The starting design is a 63-residue minibinder that lays its first helix across a hydrophobic patch of the target, a BspA family leucine-rich repeat surface protein from an unclassified Spiroplasma. Its fourth strand pairs with a stretch near the target's N-terminus.

Target sequence: MSKTNVYQKIVLKRVAIPDLSKWNVEKVIDMRSMFAGAEKFNQDLSDWDTSNVKDMNFMFYDAKKFNQDLSVWKVEKVIEYIDFFWNSGVTDIKKMPKFNN

Starting design: PKQTRIVEGRAPNEGEVIAIVIRTMFRAVAEMKDDDEEIEMPVYPDIDEDDGTVDYYIRYEVD

Modelled complex:
């Protein structure tokens, strides 16, 4: 028996995107490209716990309708955030997470 | 004709499986025009506090 393996079987029976705002993402480390090209997506994710995320490269790249305020996100561990909002619906830089420089 | 898609592998923890599920949902939406099936949300064990690797198997159908 594998020492640390957990098996998860997931069946996506409906492809409409559910309300993601209440999903528990606190253990996620890699959010690279998570919403890249999601041209219709515009849910309020401000309540997500992003405190363990290290990679947000291209996260909303080409998310053309996305326009939410993410300035409250905890991004202290984020190392990479290339083109985070490139070509997204966000036009106000104050909505950008406060990335470390 | 409908085609079955399977995304499977091994993730370092259950949080990374959540990220994979989200990415898979957006891929599936991009591949399908009609939606006649119910959404089944993933169930993640949190009682055992198993922080080890997770083998995952995600199945969906596209037109």
């Amino acid at each position: 028996m594998s020492k640390t393996n957990v098996y998860q079987k997931i069946v996506l029976k409906r492809v409409a995107i559910p309300d993601l705002s209440k999903w528990n993402v606190e253990k996620v480390i890699d959010m690279r490209s998570m919403f890249a090209g999601a041209e219709k997506f515009n849910q309020d994710l401000s309540d997500w716990d992003t405190s363990n995320v290290k990679d947000m490269n291209f996260m909303f790249y080409d998310a053309k309708k996305f326009n939410q305020d993410l300035s409250v996100w905890k991004v202290e561990k984020v190392i990479e955030y290339i083109d985070f909002f490139w070509n997204s619906g966000v036009t106000d830089i104050k909505k950008m997470p406060k990335f470390n420089n | 004709p409908k085609q079955t898609r399977i995304v499977e592998g091994r993730a370092p923890n259950e949080g990374e499986v959540i990220a994979i599920v989200i990415r898979t949902m957006f891929r599936a939406v991009a591949e399908m025009k009609d939606d006649d099936e119910e959404i089944e949300m993933p169930v993640y064990p949190d009682i055992d506090e198993d922080d080890g690797t997770v083998d995952y198997y995600i199945r969906y159908e596209v037109d």

All structures and outcomes here are model predictions, and none has been checked by experiment. Each mutant is made from, and compared with, the best design so far, called the reference. Replacements are always in the binder.

What does I22M do, given that Ile22 in the helix rests against the target's Trp23, Met34, Phe35 and Trp48? It is predicted to weaken binding. Methionine keeps three of these partners but loses Phe35, so the branched isoleucine probably fits this hydrophobic pocket better than a flexible chain.

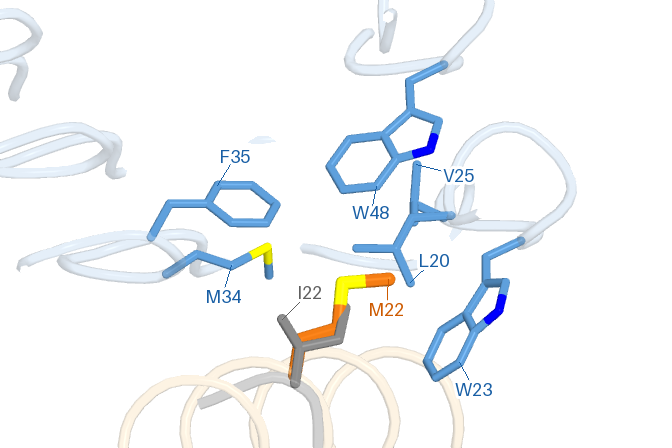
I22M near target Trp23, Met34, Phe35 and Trp48, with the old side chain gray, the new one orange and target residues blue. Each close-up shows one of several predicted models, with close polar atoms joined by dashes; only those that persist from model to model count as bonds in the text.

How does D46T fare, at a loop aspartate with no lasting target contact? Predicted affinity rises, and this mutant becomes the reference. Thr46 only grazes the target's Asn5, but the binder shifts: its Met25 gains target Ile10 and Leu20, and its Met32 trades Val15 for Leu12. In this pose the binder's second strand pairs with the target's backbone. The benefit may come from the new seating more than from threonine's own contact.

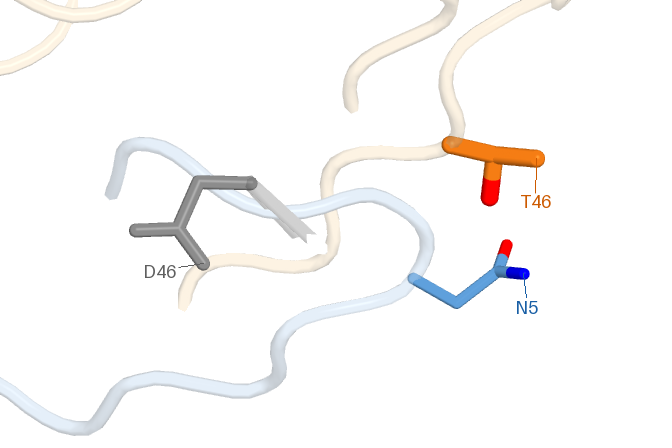
D46T near target Asn5, with the old binder laid onto the new pose.

Binder Phe26 nestles among the target's Ile17, Leu20, Phe35, Ala38 and Phe41, while Asp34 in a loop brushes Arg14. What follows from F26Y+D34E? The result is a predicted loss. Tyr26 no longer touches Leu20, and Glu34 still only brushes Arg14. A hydroxyl may be unwelcome in so nonpolar a pocket, though the two effects cannot be separated.

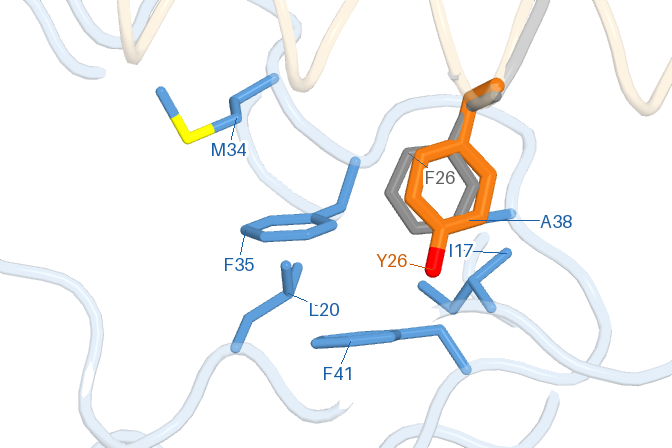
F26Y among target Ile17, Leu20, Phe35, Ala38 and Phe41.

In the second strand, Glu40 forms a salt bridge with target Lys9, and Met41 packs against Ile10 and hydrogen-bonds to its backbone. What about E40W+M41E? This mutant is expected to be a weaker binder. The strand slides along the target, with Trp40 bonding to the backbone of Val15 and Glu41 to that of Lys13. The new pairing apparently does not repay the lost salt bridge and hydrophobic packing.

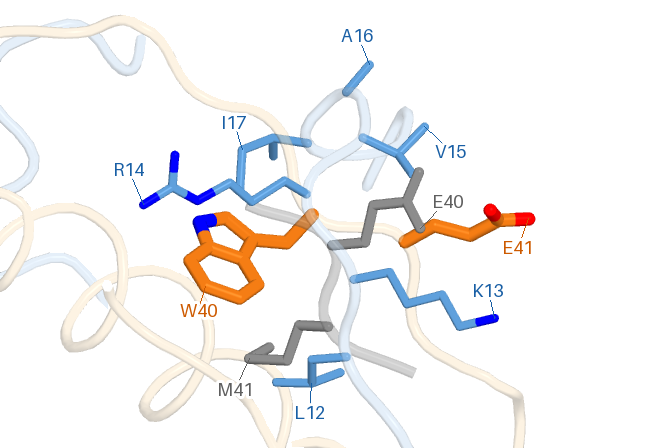
E40W+M41E beside target Leu12, Lys13, Arg14 and Val15, with the old binder laid onto the new pose.

Further along that strand, Val43 shares a backbone hydrogen bond with target Gln8. What is the effect of V43E? Predicted affinity falls. Glu43 holds no consistent contact, and the pose moves, taking binder Met25 off Ile10 and Leu20. Valine favors strand geometry, which may help keep this pairing in place.

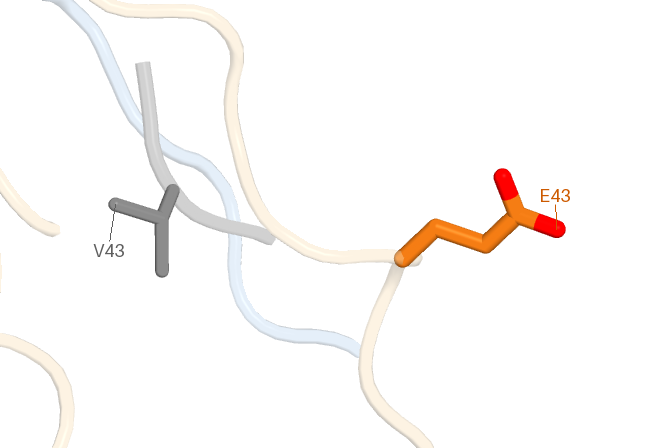
V43E, with the old binder laid onto the new pose and no target residue close enough to draw.

In the helix, Arg23 forms a salt bridge with target Asp30 and hydrogen-bonds to the backbone of Asp30 and Arg32. Met25 lies against Ile10, Leu12, Pro18, Leu20 and Trp23. What happens with R23G+M25T? The predicted loss is large, and the binder can no longer be placed with confidence. Removing a polar anchor, shortening a well-packed side chain and putting glycine in a helix could each contribute.

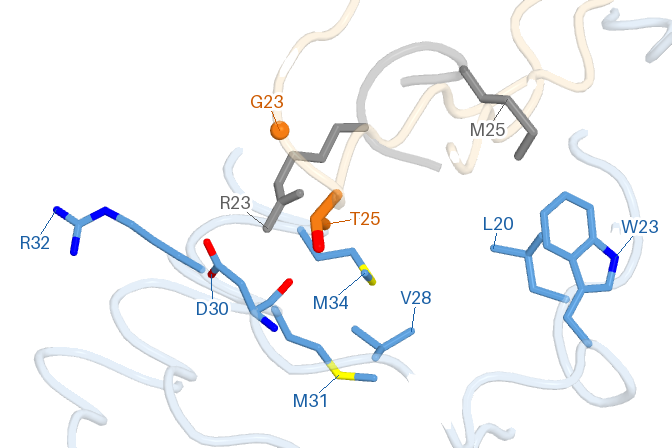
R23G+M25T laid onto the earlier pose, near target Leu20, Trp23, Asp30 and Arg32.

Glu49, in the third strand, only skims target Thr4. Where does E49H lead? It is predicted to strengthen binding and is carried into the reference. His49 makes no stable contact, but binder Glu14 and Val17 now meet Thr4, and Val43 meets Met1. The effect seems indirect, perhaps letting the target's N-terminus settle against the binder.

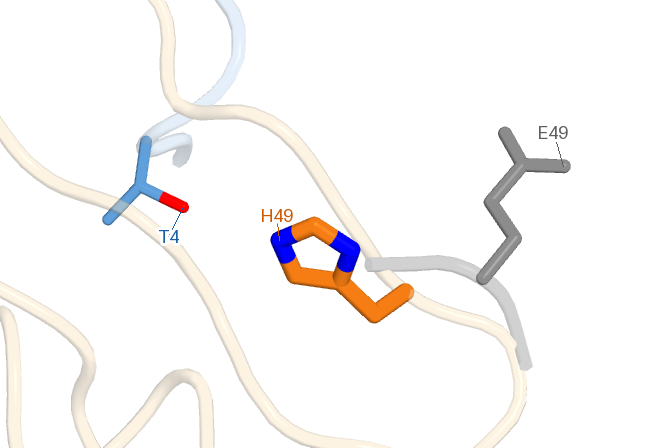
E49H near target Thr4.

In the loop after the helix, Met32 touches the target's Leu12, Lys13 and Arg14, and Lys33 lightly touches Arg14. How does M32P+K33G compare? Predicted affinity falls sharply, and no reliable pose emerges. Proline restricts the backbone and glycine loosens it, so the pair may reshape the loop as well as remove methionine's packing.

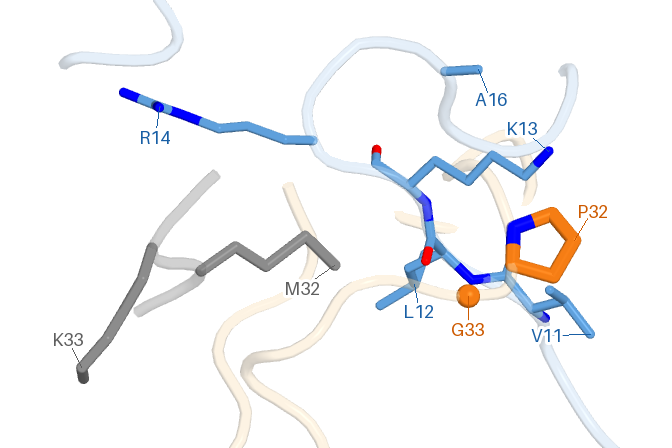
M32P+K33G laid onto the earlier pose, near target Leu12, Lys13 and Arg14.

Met41 pairs with target Ile10, and the loop residue Pro45 sits against Asn5, Val6 and Tyr7. What comes of M41L+P45S? The pair is predicted to weaken binding. In a shifted pose, Leu41 touches Ile10 and Val15 but lacks the backbone bond, Ser45 loses its hold, and the helix lets go of Met1 and Thr4. Either replacement could have loosened the grip on the target's N-terminal stretch.

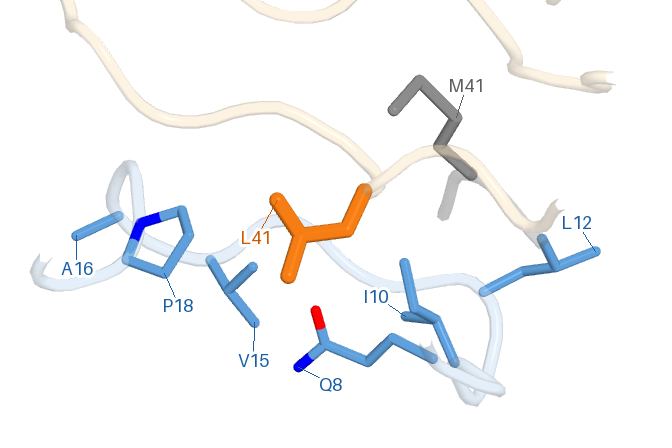
M41L near target Ile10, Leu12 and Val15.

Glu16, early in the helix, packs against target Ile29 and hydrogen-bonds to the backbone of Ile29 and Asp30, despite sharing Asp30's negative charge. What does E16L do? It is expected to be a much weaker binder. Leucine keeps no regular contact and cannot hydrogen-bond through its side chain. Those bonds seem to be worth more than relief from the repulsion.

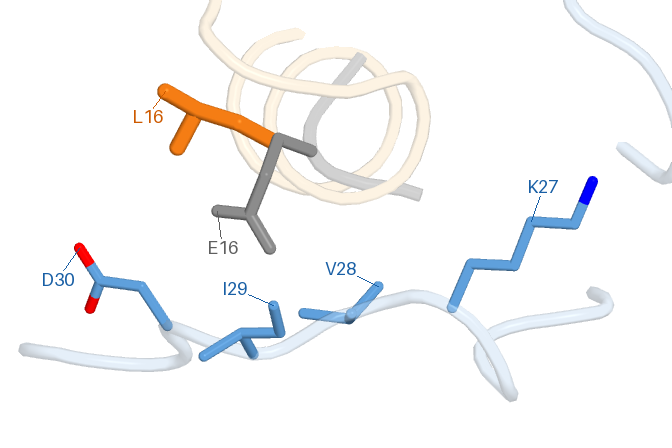
E16L beside target Val28, Ile29 and Asp30.

And P45R, which changes only the proline lying on target Asn5, Val6 and Tyr7? It gives a predicted loss. Arginine touches just Val6, and the helix again releases Met1 and Thr4. Proline's compact, rigid ring probably gives this stretch a surface to rest on.

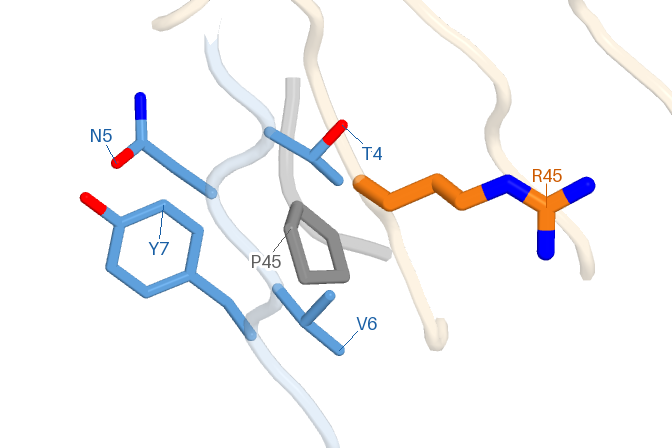
P45R beside target Asn5, Val6 and Tyr7.

What of E16N+M41V, which replaces both the glutamate bonded to target Ile29 and Asp30 and the methionine paired with Ile10? Predicted affinity is essentially unchanged, so the reference stays. Asn16 retains the bonds to both backbone sites and touches Val28. Val41 keeps its backbone bond to Ile10 while packing against Leu12. This suggests that position 16 needs hydrogen bonding more than charge, although the two replacements might offset each other.

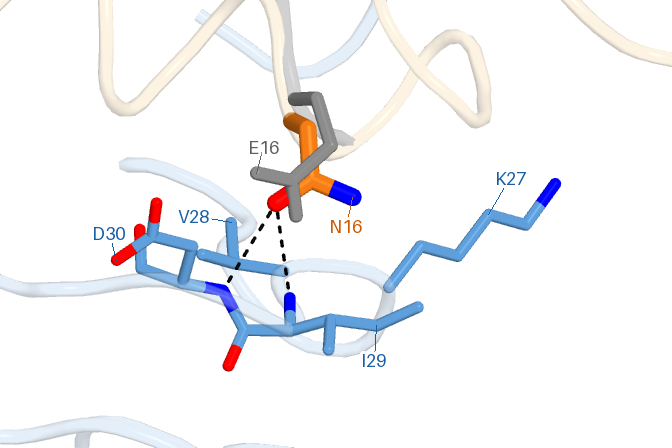
E16N beside target Val28, Ile29 and Asp30.

How does E16Y fare at the same site, where glutamate bonds to the target's Ile29 and Asp30 backbone? Predicted affinity drops steeply. Tyrosine packs against Ile29 but makes neither bond. Its hydroxyl, at the end of a bulky ring, is probably unable to take the position that glutamate or asparagine reaches.

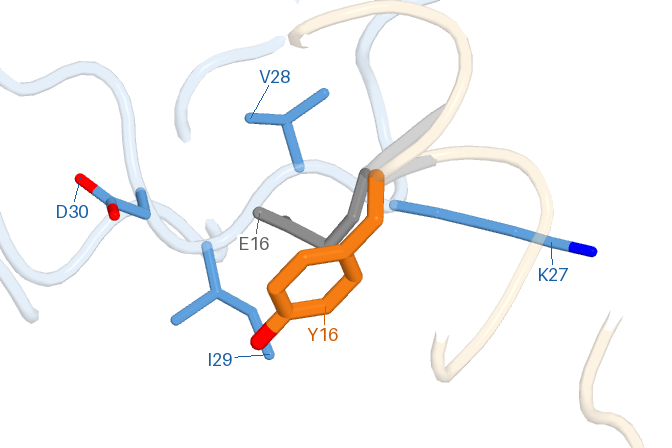
E16Y beside target Val28, Ile29 and Asp30.

Ile22 contacts target Trp23, Met34, Phe35 and Trp48, and Pro45 contacts Asn5 through Tyr7. What results from I22A+P45E? The mutant is predicted to weaken binding greatly. Ala22 loses Phe35 and Trp48, Glu45 has no persistent partner, and the pose shifts. An underfilled pocket and the missing proline plausibly both contribute, since single replacements at each site also give predicted losses.

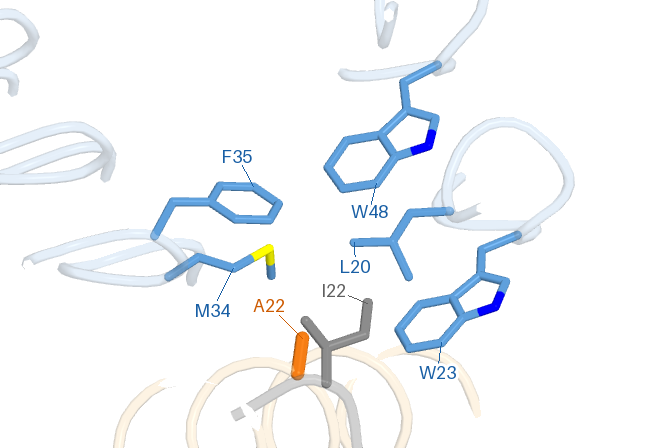
I22A near target Trp23, Met34, Phe35 and Trp48.

Ile20 in the helix has no settled target contact, and Pro42 in the second strand leans on target Tyr7. What does I20A+P42D bring? It brings a predicted gain and becomes the reference. Ala20 remains out of contact, while Asp42 keeps the packing against Tyr7 and adds a hydrogen bond to it. That bond is a plausible cause, but alanine also favors helices, and neither replacement is tried alone.

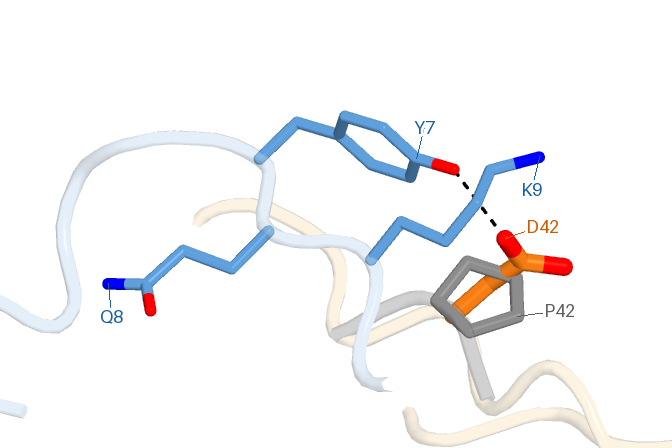
P42D near target Tyr7, Gln8 and Lys9.

Phe26 occupies the pocket of target Ile17, Leu20, Phe35, Ala38 and Phe41, and Pro45 lies along Asn5 through Tyr7. What about F26L+P45S? This is expected to be a weaker binder. Leu26 reaches only Phe35. Ser45 exchanges proline's packing for a backbone bond to Val6, and binder Glu14 loses Thr4. Reduced packing at both sites is a likely explanation, though their shares are unknown.

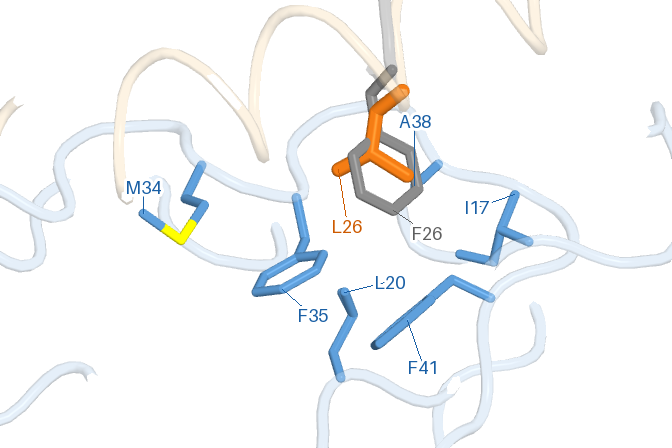
F26L near target Ile17, Leu20, Phe35, Ala38 and Phe41.

The best design overall is therefore I20A+P42D+D46T+E49H, a large predicted gain over the start, with a confidently modelled interface.

Final design: PKQTRIVEGRAPNEGEVIAAVIRTMFRAVAEMKDDDEEIEMDVYPTIDHDDGTVDYYIRYEVD

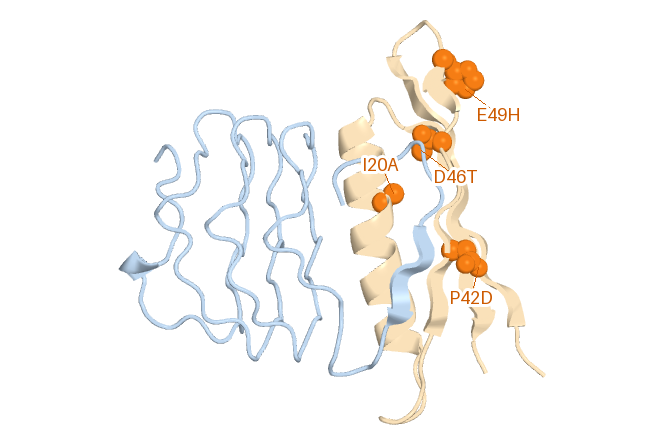
The whole final complex, with the target pale blue, the binder pale orange and side chains that differ from the start as orange spheres.

For this target, the predictions favor a helix that fills the hydrophobic patch around the target's Leu20, Trp23 and Phe35, using branched Ile22, long Met25 and aromatic Phe26. At the patch's edge, they favor Arg23 against target Asp30, and glutamate, or possibly asparagine, at binder position 16 to bond with the backbone of Ile29 and Asp30.

They also favor a second strand paired with target Gln8 through Leu12. There, Glu40 faces Lys9, methionine or perhaps valine suits position 41, Asp42 bonds to Tyr7, and Val43 holds the pairing with Gln8. Rigid Pro45 and small, polar Thr46 engage the target's N-terminal stretch, apparently helped indirectly by His49.

The changes to avoid, by these predictions, are leucine or tyrosine at binder position 16, smaller or differently shaped side chains at 22 and 26, glutamate at 43, and loss of Pro45. The paired replacements also argue against stripping down Arg23 and Met25 together, or putting proline and glycine into the loop after the helix.